A MerR-type domain and an antibody Fv: a case study in recognition

The target was a protein from Gordonia containing an HTH merR-type domain; the chain used may be only one domain of it. Domains of this family typically bind DNA through a helix-turn-helix fold.

Target sequence: MSSVTLPKDRYLLKTAEFAKAIGSSPKTVRNWRLAGLGPRPTRLSASDVRYTPEDIEAWVRAVKKAGSVQAVPFGGAK

The site combined helical residues (A16, E17, K20, A21, I22, P26, P53, I56, E57, W59, V60, V63 and K64) with loop residues (D9, R10, Y11, L13, K14, G23, S24 and S25). It thus offered a greasy surface around I22, I56, W59 and V60, a small-residue turn at G23 to S25, and several lysines. The binder was an antibody Fv, with chains VH and VL, each numbered sequentially from its first residue.

Starting binder, VH then VL: VH: EVQLQQSGAELVKPGASVKLSCTSSGFSFTADDIQWVKQRPEEGLEWIGRIALFNGNIKYDPKFQGKATITVDTSSNTAYLQLNSLTSEDTALYYCTRERYLSPAPFAYWGQGTLVTVSA VL: DIQMTQSPASLSASVGETVTITCRASGNIDDLLSWFQQKQGKSPQLLVYSASNLADGVPSRFSGSGSGTQYSLKINSLQPEDFGTYYCQHDGWDGGTFGGGTKLEIK

Here is the predicted structure of the unmutated complex.
Amino acid sequence: MSSVTLPKDRYLLKTAEFAKAIGSSPKTVRNWRLAGLGPRPTRLSASDVRYTPEDIEAWVRAVKKAGSVQAVPFGGAK
Amino acid sequence: EVQLQQSGAELVKPGASVKLSCTSSGFSFTADDIQWVKQRPEEGLEWIGRIALFNGNIKYDPKFQGKATITVDTSSNTAYLQLNSLTSEDTALYYCTRERYLSPAPFAYWGQGTLVTVSA
Amino acid sequence: DIQMTQSPASLSASVGETVTITCRASGNIDDLLSWFQQKQGKSPQLLVYSASNLADGVPSRFSGSGSGTQYSLKINSLQPEDFGTYYCQHDGWDGGTFGGGTKLEIK
């Protein structure tokens, strides 16, 4: 599998895009974020939250290993 | 190269069931979904439903609730669409698609389609 | 459930013209809208994802725009290979509804 360096501003996923990718709602993703769960967010502004592919991938691996989203608080494992 | 290979054409009688398959080559995860799409002759695309591979969540269009069942076998990278209680309205070309979100740009991969013909 | 209204249903245009196809969603879809091209006898192919991003290999004469409930696909300077049927799709956590399609024919 080859790797490609992404321009950060072109491949930063919005809340809705990330929610779609994991079969969940934007409200669920927002609730996770408020509870300190989910991938590490990247704030472009006070009201504009994005997720990088790198942070999504790290979170996916952690959730699969732990067996639940609730078992992987963001920032806590690092 | 990613390819989606769908099972062959089906000729079935009204009231029967059919199970179509869609096998992916080249990779197996992770933030992808698999969707099924119906297209009747000379008509538009109708979304049947989707399974999200991350958590197994399945969503159906209300029109297909009870008509269609989506399953996946991750060990063989194969998705299935079962159609029940077939009628002439189910005569169509059925596509599977796979969308990837964790690459430089999202891709949509489409199978070649499986023709299902329901004939008395 | 989100409904997608695509217009026009058919469109005649000459090579070199610019055309615009629109899709309206019955509720906010947060830019989760894709555009596909389908040529006769072929599977659909992705043109635009997330409302405005061109898929790899798609010529720059195609562009997507819009937000909220209103979205458009614009094709500048039509080429012979652009004739076919175009579909929008909302594809989100809540479903994957297609628009009714726009058949683009040579005038």

The structures and the changes in binding described here were both computed by models; none was measured in a laboratory. Each step was compared with the reference, meaning the best design up to that point.

1. The first step combined two VL swaps, L32P in CDR-L1 and G92N in CDR-L3. In the reference, VL L32 lay against target A16, E17 and K20, while VL G92 only grazed K20. Put simply, the pair was predicted to make this binder stick to the target less tightly, and the reference stood. The model could not place either new residue reliably, so the contacts do not explain the result. Loss of leucine's packing is one possibility.

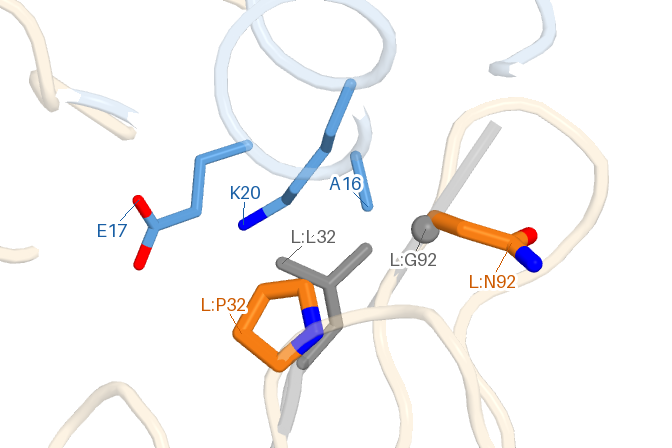
VL L32P and G92N, laid onto the earlier design's pose, near target A16, E17 and K20, with old side chains gray, new ones orange and target residues blue. In every panel, a dashed line is a polar contact in that particular model; the text counts only contacts that most of the models share.

2. Step two was a single swap in CDR-L1, VL D31W. The aspartate had formed a salt bridge with target K14. Entry for the D31W variant, as modelled: improved binder, and it became the reference. W31 now rested on K14, VL Y49 met target Y11, and VH F54 reached V63, although VL D30 lost A16. Probably the broad indole covered more of the lysine's long side chain than aspartate could, outweighing the lost charge pair.

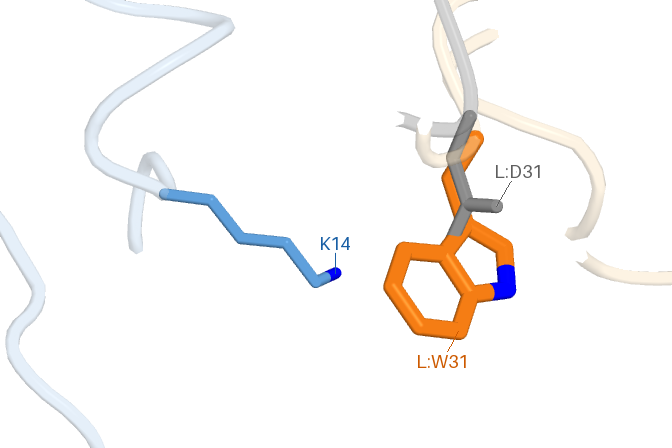
VL D31W beside target K14.

3. Three VH swaps came together: D33N in CDR-H1, and P104R and A105Y in CDR-H3. VH D33 had a salt bridge with target K20, P104 brushed D9, R10 and Y11, and A105 had no steady contact. Note re this trio: it was predicted to improve affinity for the target, and it was carried forward. The side chain of N33 hydrogen-bonded to the backbone of K20, R104 lightly touched R10, Y11, P53 and E54, and Y105 still had no steady contact. VH Y101 also regained K20. Asparagine perhaps kept a polar tie without needing a charge, but the credit cannot be divided.

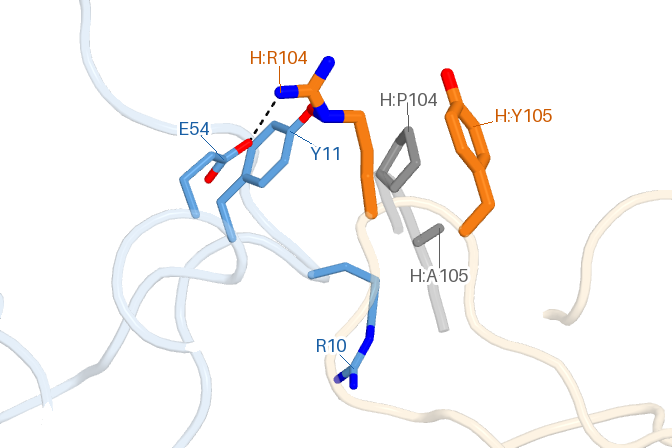
VH P104R and A105Y near target R10, Y11 and E54.

4. Step four was VH A31D alone, in CDR-H1. The alanine sat lightly against target A21, I22 and V60. In the model, the target associated less readily with the A31D variant than with the reference, which was retained. D31 kept only a slight touch on A21. A likely reason is that a charged carboxylate is poorly suited to a nonpolar patch, where the small alanine caused no conflict.

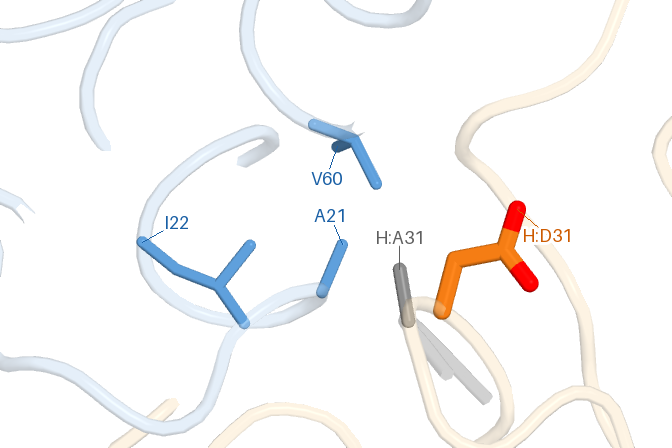
VH A31D near target A21, I22 and V60.

5. Two neighbours in CDR-H2 changed at once, VH F54V and N55Y. F54 covered target I22, W59, V60, V63 and K64 and made a backbone hydrogen bond to K64; the side chain of N55 hydrogen-bonded to the backbones of I22 and G23. Against the target, the double variant was predicted to perform far worse than the reference, so it was dropped. V54 kept the K64 bond but covered only I22 and V60. Y55 lay on I22 and V63 without the asparagine's hydrogen bonds, and the salt bridge from VH E99 to K20 disappeared. Valine is probably too small to replace the phenyl ring, though the two swaps cannot be separated.

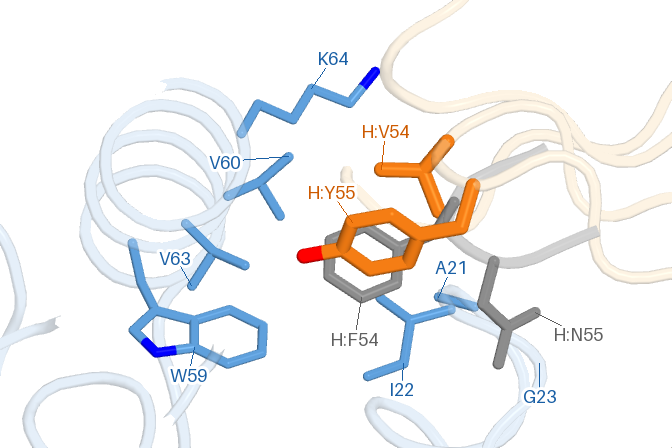
VH F54V and N55Y near target A21, I22, G23, W59, V60, V63 and K64.

6. Step six changed adjacent CDR-H3 residues, VH Y101K and L102N. Y101 rested on target K20, and L102 on A21 and I56. Change: Y101K with L102N. Expected effect on the binder's hold on the target: much looser, and the reference stayed. Neither new side chain could be placed with confidence, so there are no new contacts to interpret. Polar asparagine may be a poor stand-in for leucine beside A21 and I56, but the share of each swap is unknown.

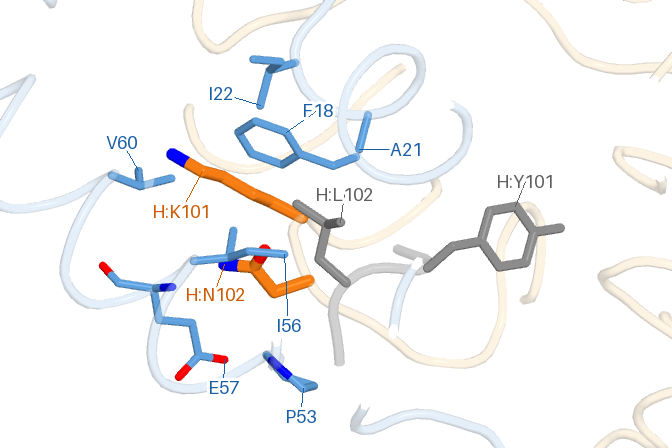
VH L102N and Y101K, laid onto the earlier design's pose, near target F18, A21, I22, P53, I56, E57 and V60.

7. This step joined VH A31V to VL L32F. A31 grazed target A21, I22 and V60, while L32 lay against A16 and E17. Put simply, the pair was predicted to make this binder stick to the target about as before, and it was not adopted. V31 settled on A21, and F32 kept both of leucine's partners. VH L102 gained P53 and R104 gained D9, while VH F54 lost V63 and VL W93 lost S24. These small gains and losses may have cancelled out.

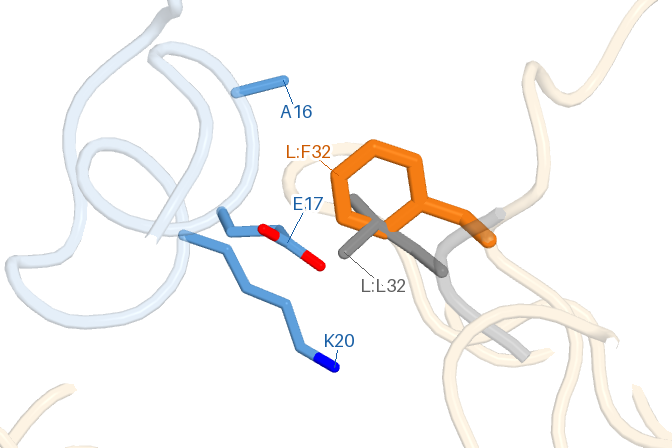
VL L32F near target A16, E17 and K20.

8. Step eight paired VH N33D with VL L32I. The side chain of N33 hydrogen-bonded to the backbone of target K20, and L32 covered A16 and E17. Entry for this double variant, as modelled: a severely impaired binder, and the reference was kept. D33 formed a salt bridge with K20, and VH F29 gained K64, yet I32 held only E17. The lost contact with A16 may have contributed, but the contacts do not account for so large a predicted drop.

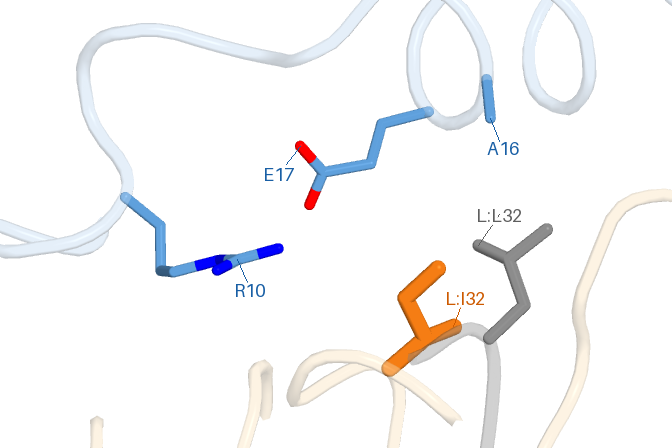
VL L32I near target R10, A16 and E17.

9. Three VH swaps followed: F54L, L102F and R104N. F54 spanned target I22, W59, V60, V63 and K64, with its backbone bonded to K64; L102 met A21 and I56; R104 made only light contacts. Note re this trio: it was predicted to weaken affinity for the target greatly, and it went no further. L54 kept I22, W59 and V60 but lost V63, K64 and the backbone bond. F102 lay on L13 and I56, and N104 touched the same residues as before. VH N55 lost G23, and E99 lost its salt bridge with K20. Leucine lacks phenylalanine's broad ring, which may explain part of the loss.

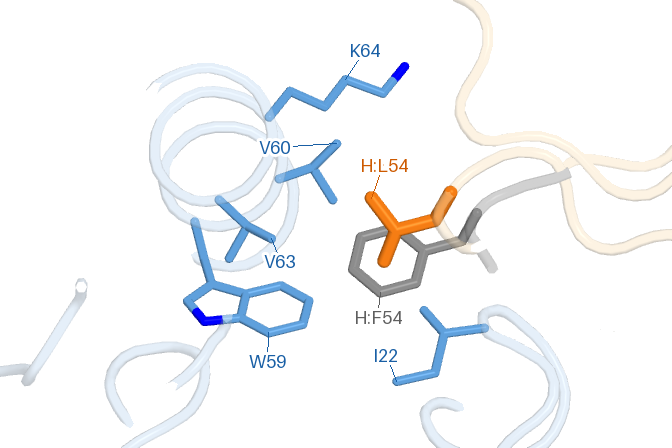
VH F54L near target I22, W59, V60, V63 and K64.

10. Step ten joined VH Y101L to L102F. Y101 lay on target K20, and L102 on A21 and I56. In the model, the target associated more readily with this double variant than with the reference, which it replaced. L101 only skimmed K20, but F102 spanned L13, A21 and I56, and VH A31 settled on V60. The larger ring at 102 probably covered more nonpolar surface. Since F102 had also been present in the failed trio of step nine, it was evidently not sufficient alone.

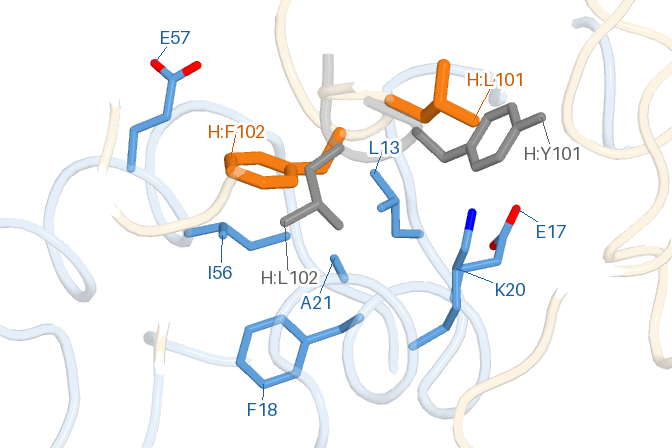
VH L102F and Y101L near target L13, E17, F18, K20, A21, I56 and E57.

11. Here VH F54W came with N55L. F54 covered target I22, W59, V60 and V63, and the side chain of N55 hydrogen-bonded to the backbones of I22 and G23. Against the target, this pair was predicted to perform far worse than the reference, and it was discarded. The whole pose shifted. W54 met I22, I56 and V60, with a backbone hydrogen bond to K64, and L55 met I22 and W59. VH F102 moved from I56 to E17 and K20, and VL W31 lost K14. Leucine cannot replace asparagine's side-chain hydrogen bonds, which may be part of the cause.

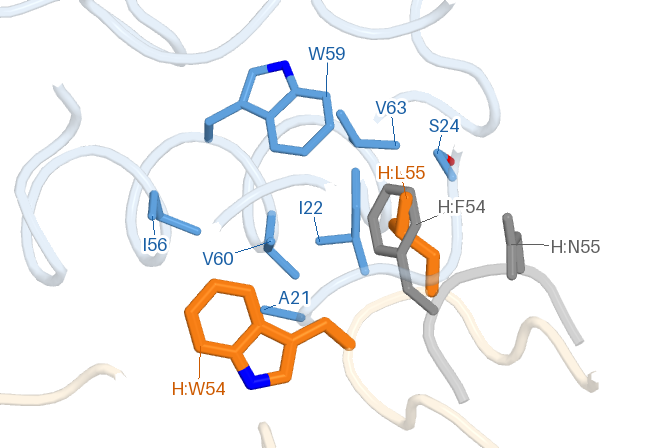
VH F54W and N55L near target A21, I22, S24, I56, W59, V60 and V63.

12. Step twelve was VL D91R alone, in CDR-L3, where the aspartate lay against target K20. Change: D91R. Expected effect on the binder's hold on the target: neither tighter nor looser, to within a small margin, so the reference remained. R91 still rested on K20 despite the like charge. The side chain of VH N33 switched its hydrogen bond from the backbone of K20 to that of A21, and VH N55 and N57 lost G23. Packing by arginine's long chain may have offset the repulsion.

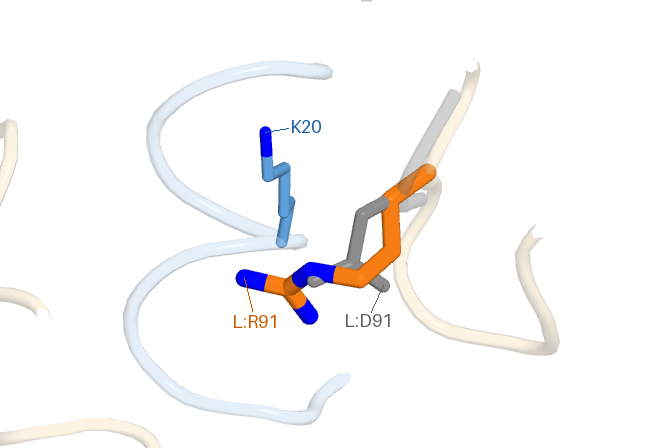
VL D91R beside target K20.

13. VH A52V in CDR-H2 accompanied VL W93V in CDR-L3. A52 brushed target I22 and G23, while W93 covered S24, S25 and P26. Put simply, the pair was predicted to make this binder stick to the target far less tightly, and it was rejected. V52 packed more fully on I22 and G23, but V93 kept only S24. VH N33 lost its bond to K20, and N55 lost G23. Valine is probably too small to span the surface tryptophan covered, though A52V may share the blame.

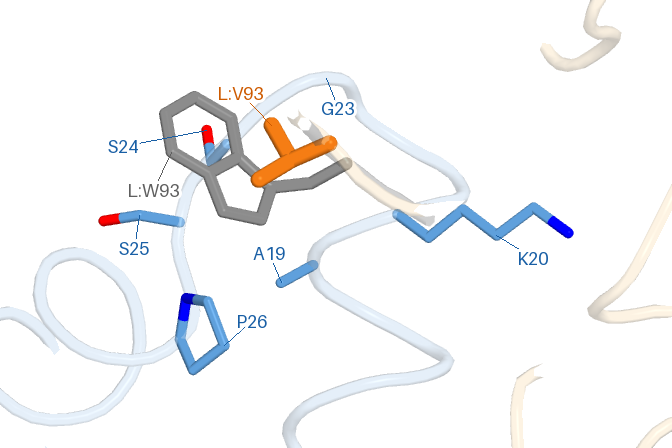
VL W93V near target A19, K20, G23, S24, S25 and P26.

14. Two CDR-L3 neighbours changed next, VL G92Q and W93N. G92 skimmed target K20, and W93 lay on S24, S25 and P26. Entry for this double variant, as modelled: impaired binder, and the reference held. Q92 touched K20 no more firmly than glycine had, and N93 reached S24 and S25 but not P26. VL L32 gained K20. Small, polar asparagine probably could not replace tryptophan's nonpolar cover, though G92Q was not tested separately.

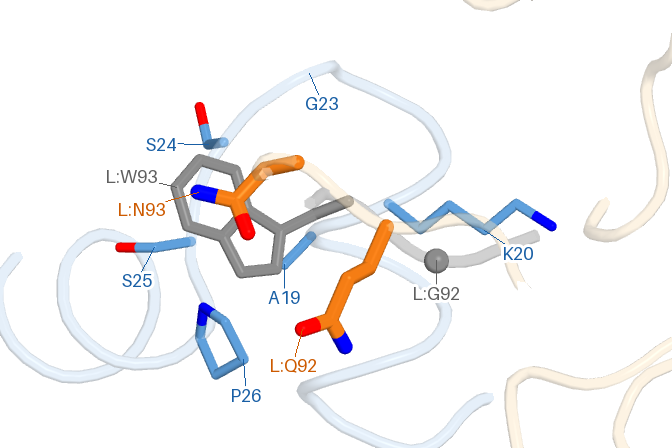
VL W93N and G92Q near target A19, K20, G23, S24, S25 and P26.

15. Step fifteen combined VH F102V with VL S52T. F102 lay on target L13, A21 and I56; S52 had no steady contact. Note re this pair: it was predicted to improve affinity for the target, and it became the reference. V102 met P53 and I56, T52 still touched nothing steadily, and VL D91 gained a backbone hydrogen bond to K20. VH A31 lost V60. Compact valine may fit better beside P53 and I56, but the contacts alone do not clearly explain the gain.

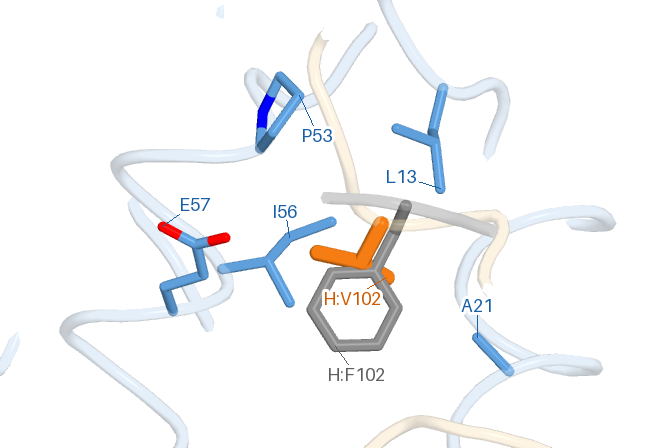
VH F102V near target L13, A21, P53, I56 and E57.

16. The last step paired VH N57M with P106N. N57 rested on target G23, and P106 on Y11. In the model, the target associated less readily with this double variant than with the reference, which was retained. M57 still covered G23, but N106 merely skimmed Y11, and VH V102 lost P53. Weaker nonpolar contact with the tyrosine ring is a plausible cause, although the swaps were not separated.

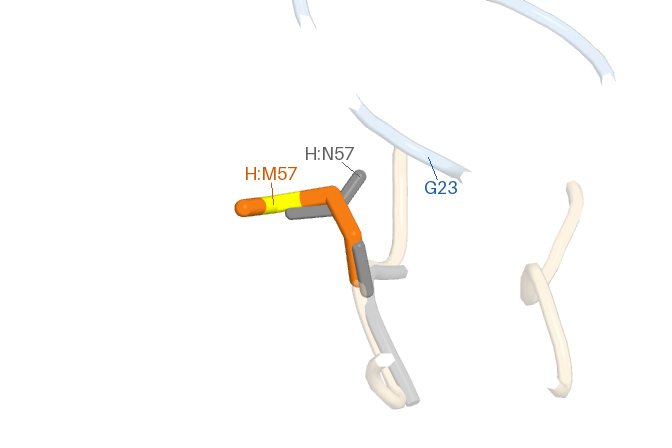
VH N57M beside target G23.

The best design overall was therefore the one from step fifteen, predicted to bind far better than the starting binder. It carried VH D33N, Y101L, L102V, P104R and A105Y, and VL D31W and S52T.

Final binder, VH then VL: VH: EVQLQQSGAELVKPGASVKLSCTSSGFSFTADNIQWVKQRPEEGLEWIGRIALFNGNIKYDPKFQGKATITVDTSSNTAYLQLNSLTSEDTALYYCTRERLVSRYPFAYWGQGTLVTVSA VL: DIQMTQSPASLSASVGETVTITCRASGNIDWLLSWFQQKQGKSPQLLVYSATNLADGVPSRFSGSGSGTQYSLKINSLQPEDFGTYYCQHDGWDGGTFGGGTKLEIK

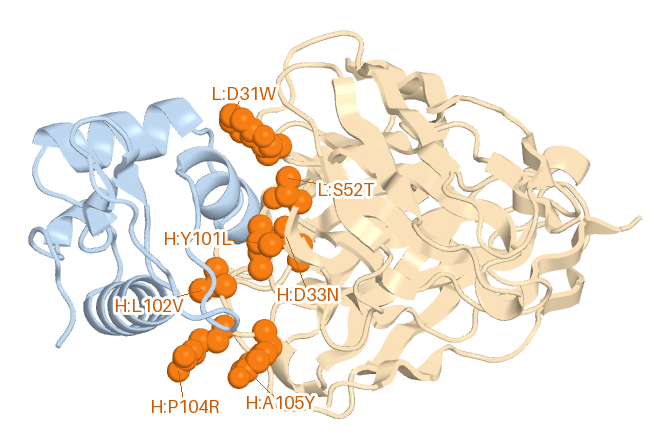
The whole final complex, with the target pale blue, the binder pale orange, and side chains that differ from the start shown as orange spheres.

What this target wants from a binder, as far as the predictions favor anything, is a broad nonpolar anchor flanked by precise polar ties. VH 54 carried the centre, over target I22, W59, V60 and V63. Phenylalanine was favored there; valine, leucine and tryptophan all appeared in large predicted losses, though always with other swaps. Beside it, VH N55 held the backbones of I22 and G23 through its side chain, and both variants lacking that asparagine fared badly, each with F54 changed too.

VH 102 favored a nonpolar side chain against I56: phenylalanine and then valine appeared in gains, asparagine in a large loss. VH 31 favored something small and uncharged, since aspartate alone was unfavorable. On VL, W93 covered the S24 to P26 turn, and smaller replacements accompanied losses. VL 32 seemed to want leucine or phenylalanine against A16 and E17, while proline and isoleucine came with losses.

The lysines rewarded more than opposite charge. Tryptophan at VL 31 was preferred to aspartate over K14, on the evidence of a single swap, and arginine at VL 91 was tolerated beside K20. VH E99 is still worth keeping, because its salt bridge with K20 vanished in two of the large predicted losses. The predictions therefore favor keeping the aromatic anchors and the asparagine ties, and avoiding charge on the greasy patch or shrinkage of the large side chains that cover it.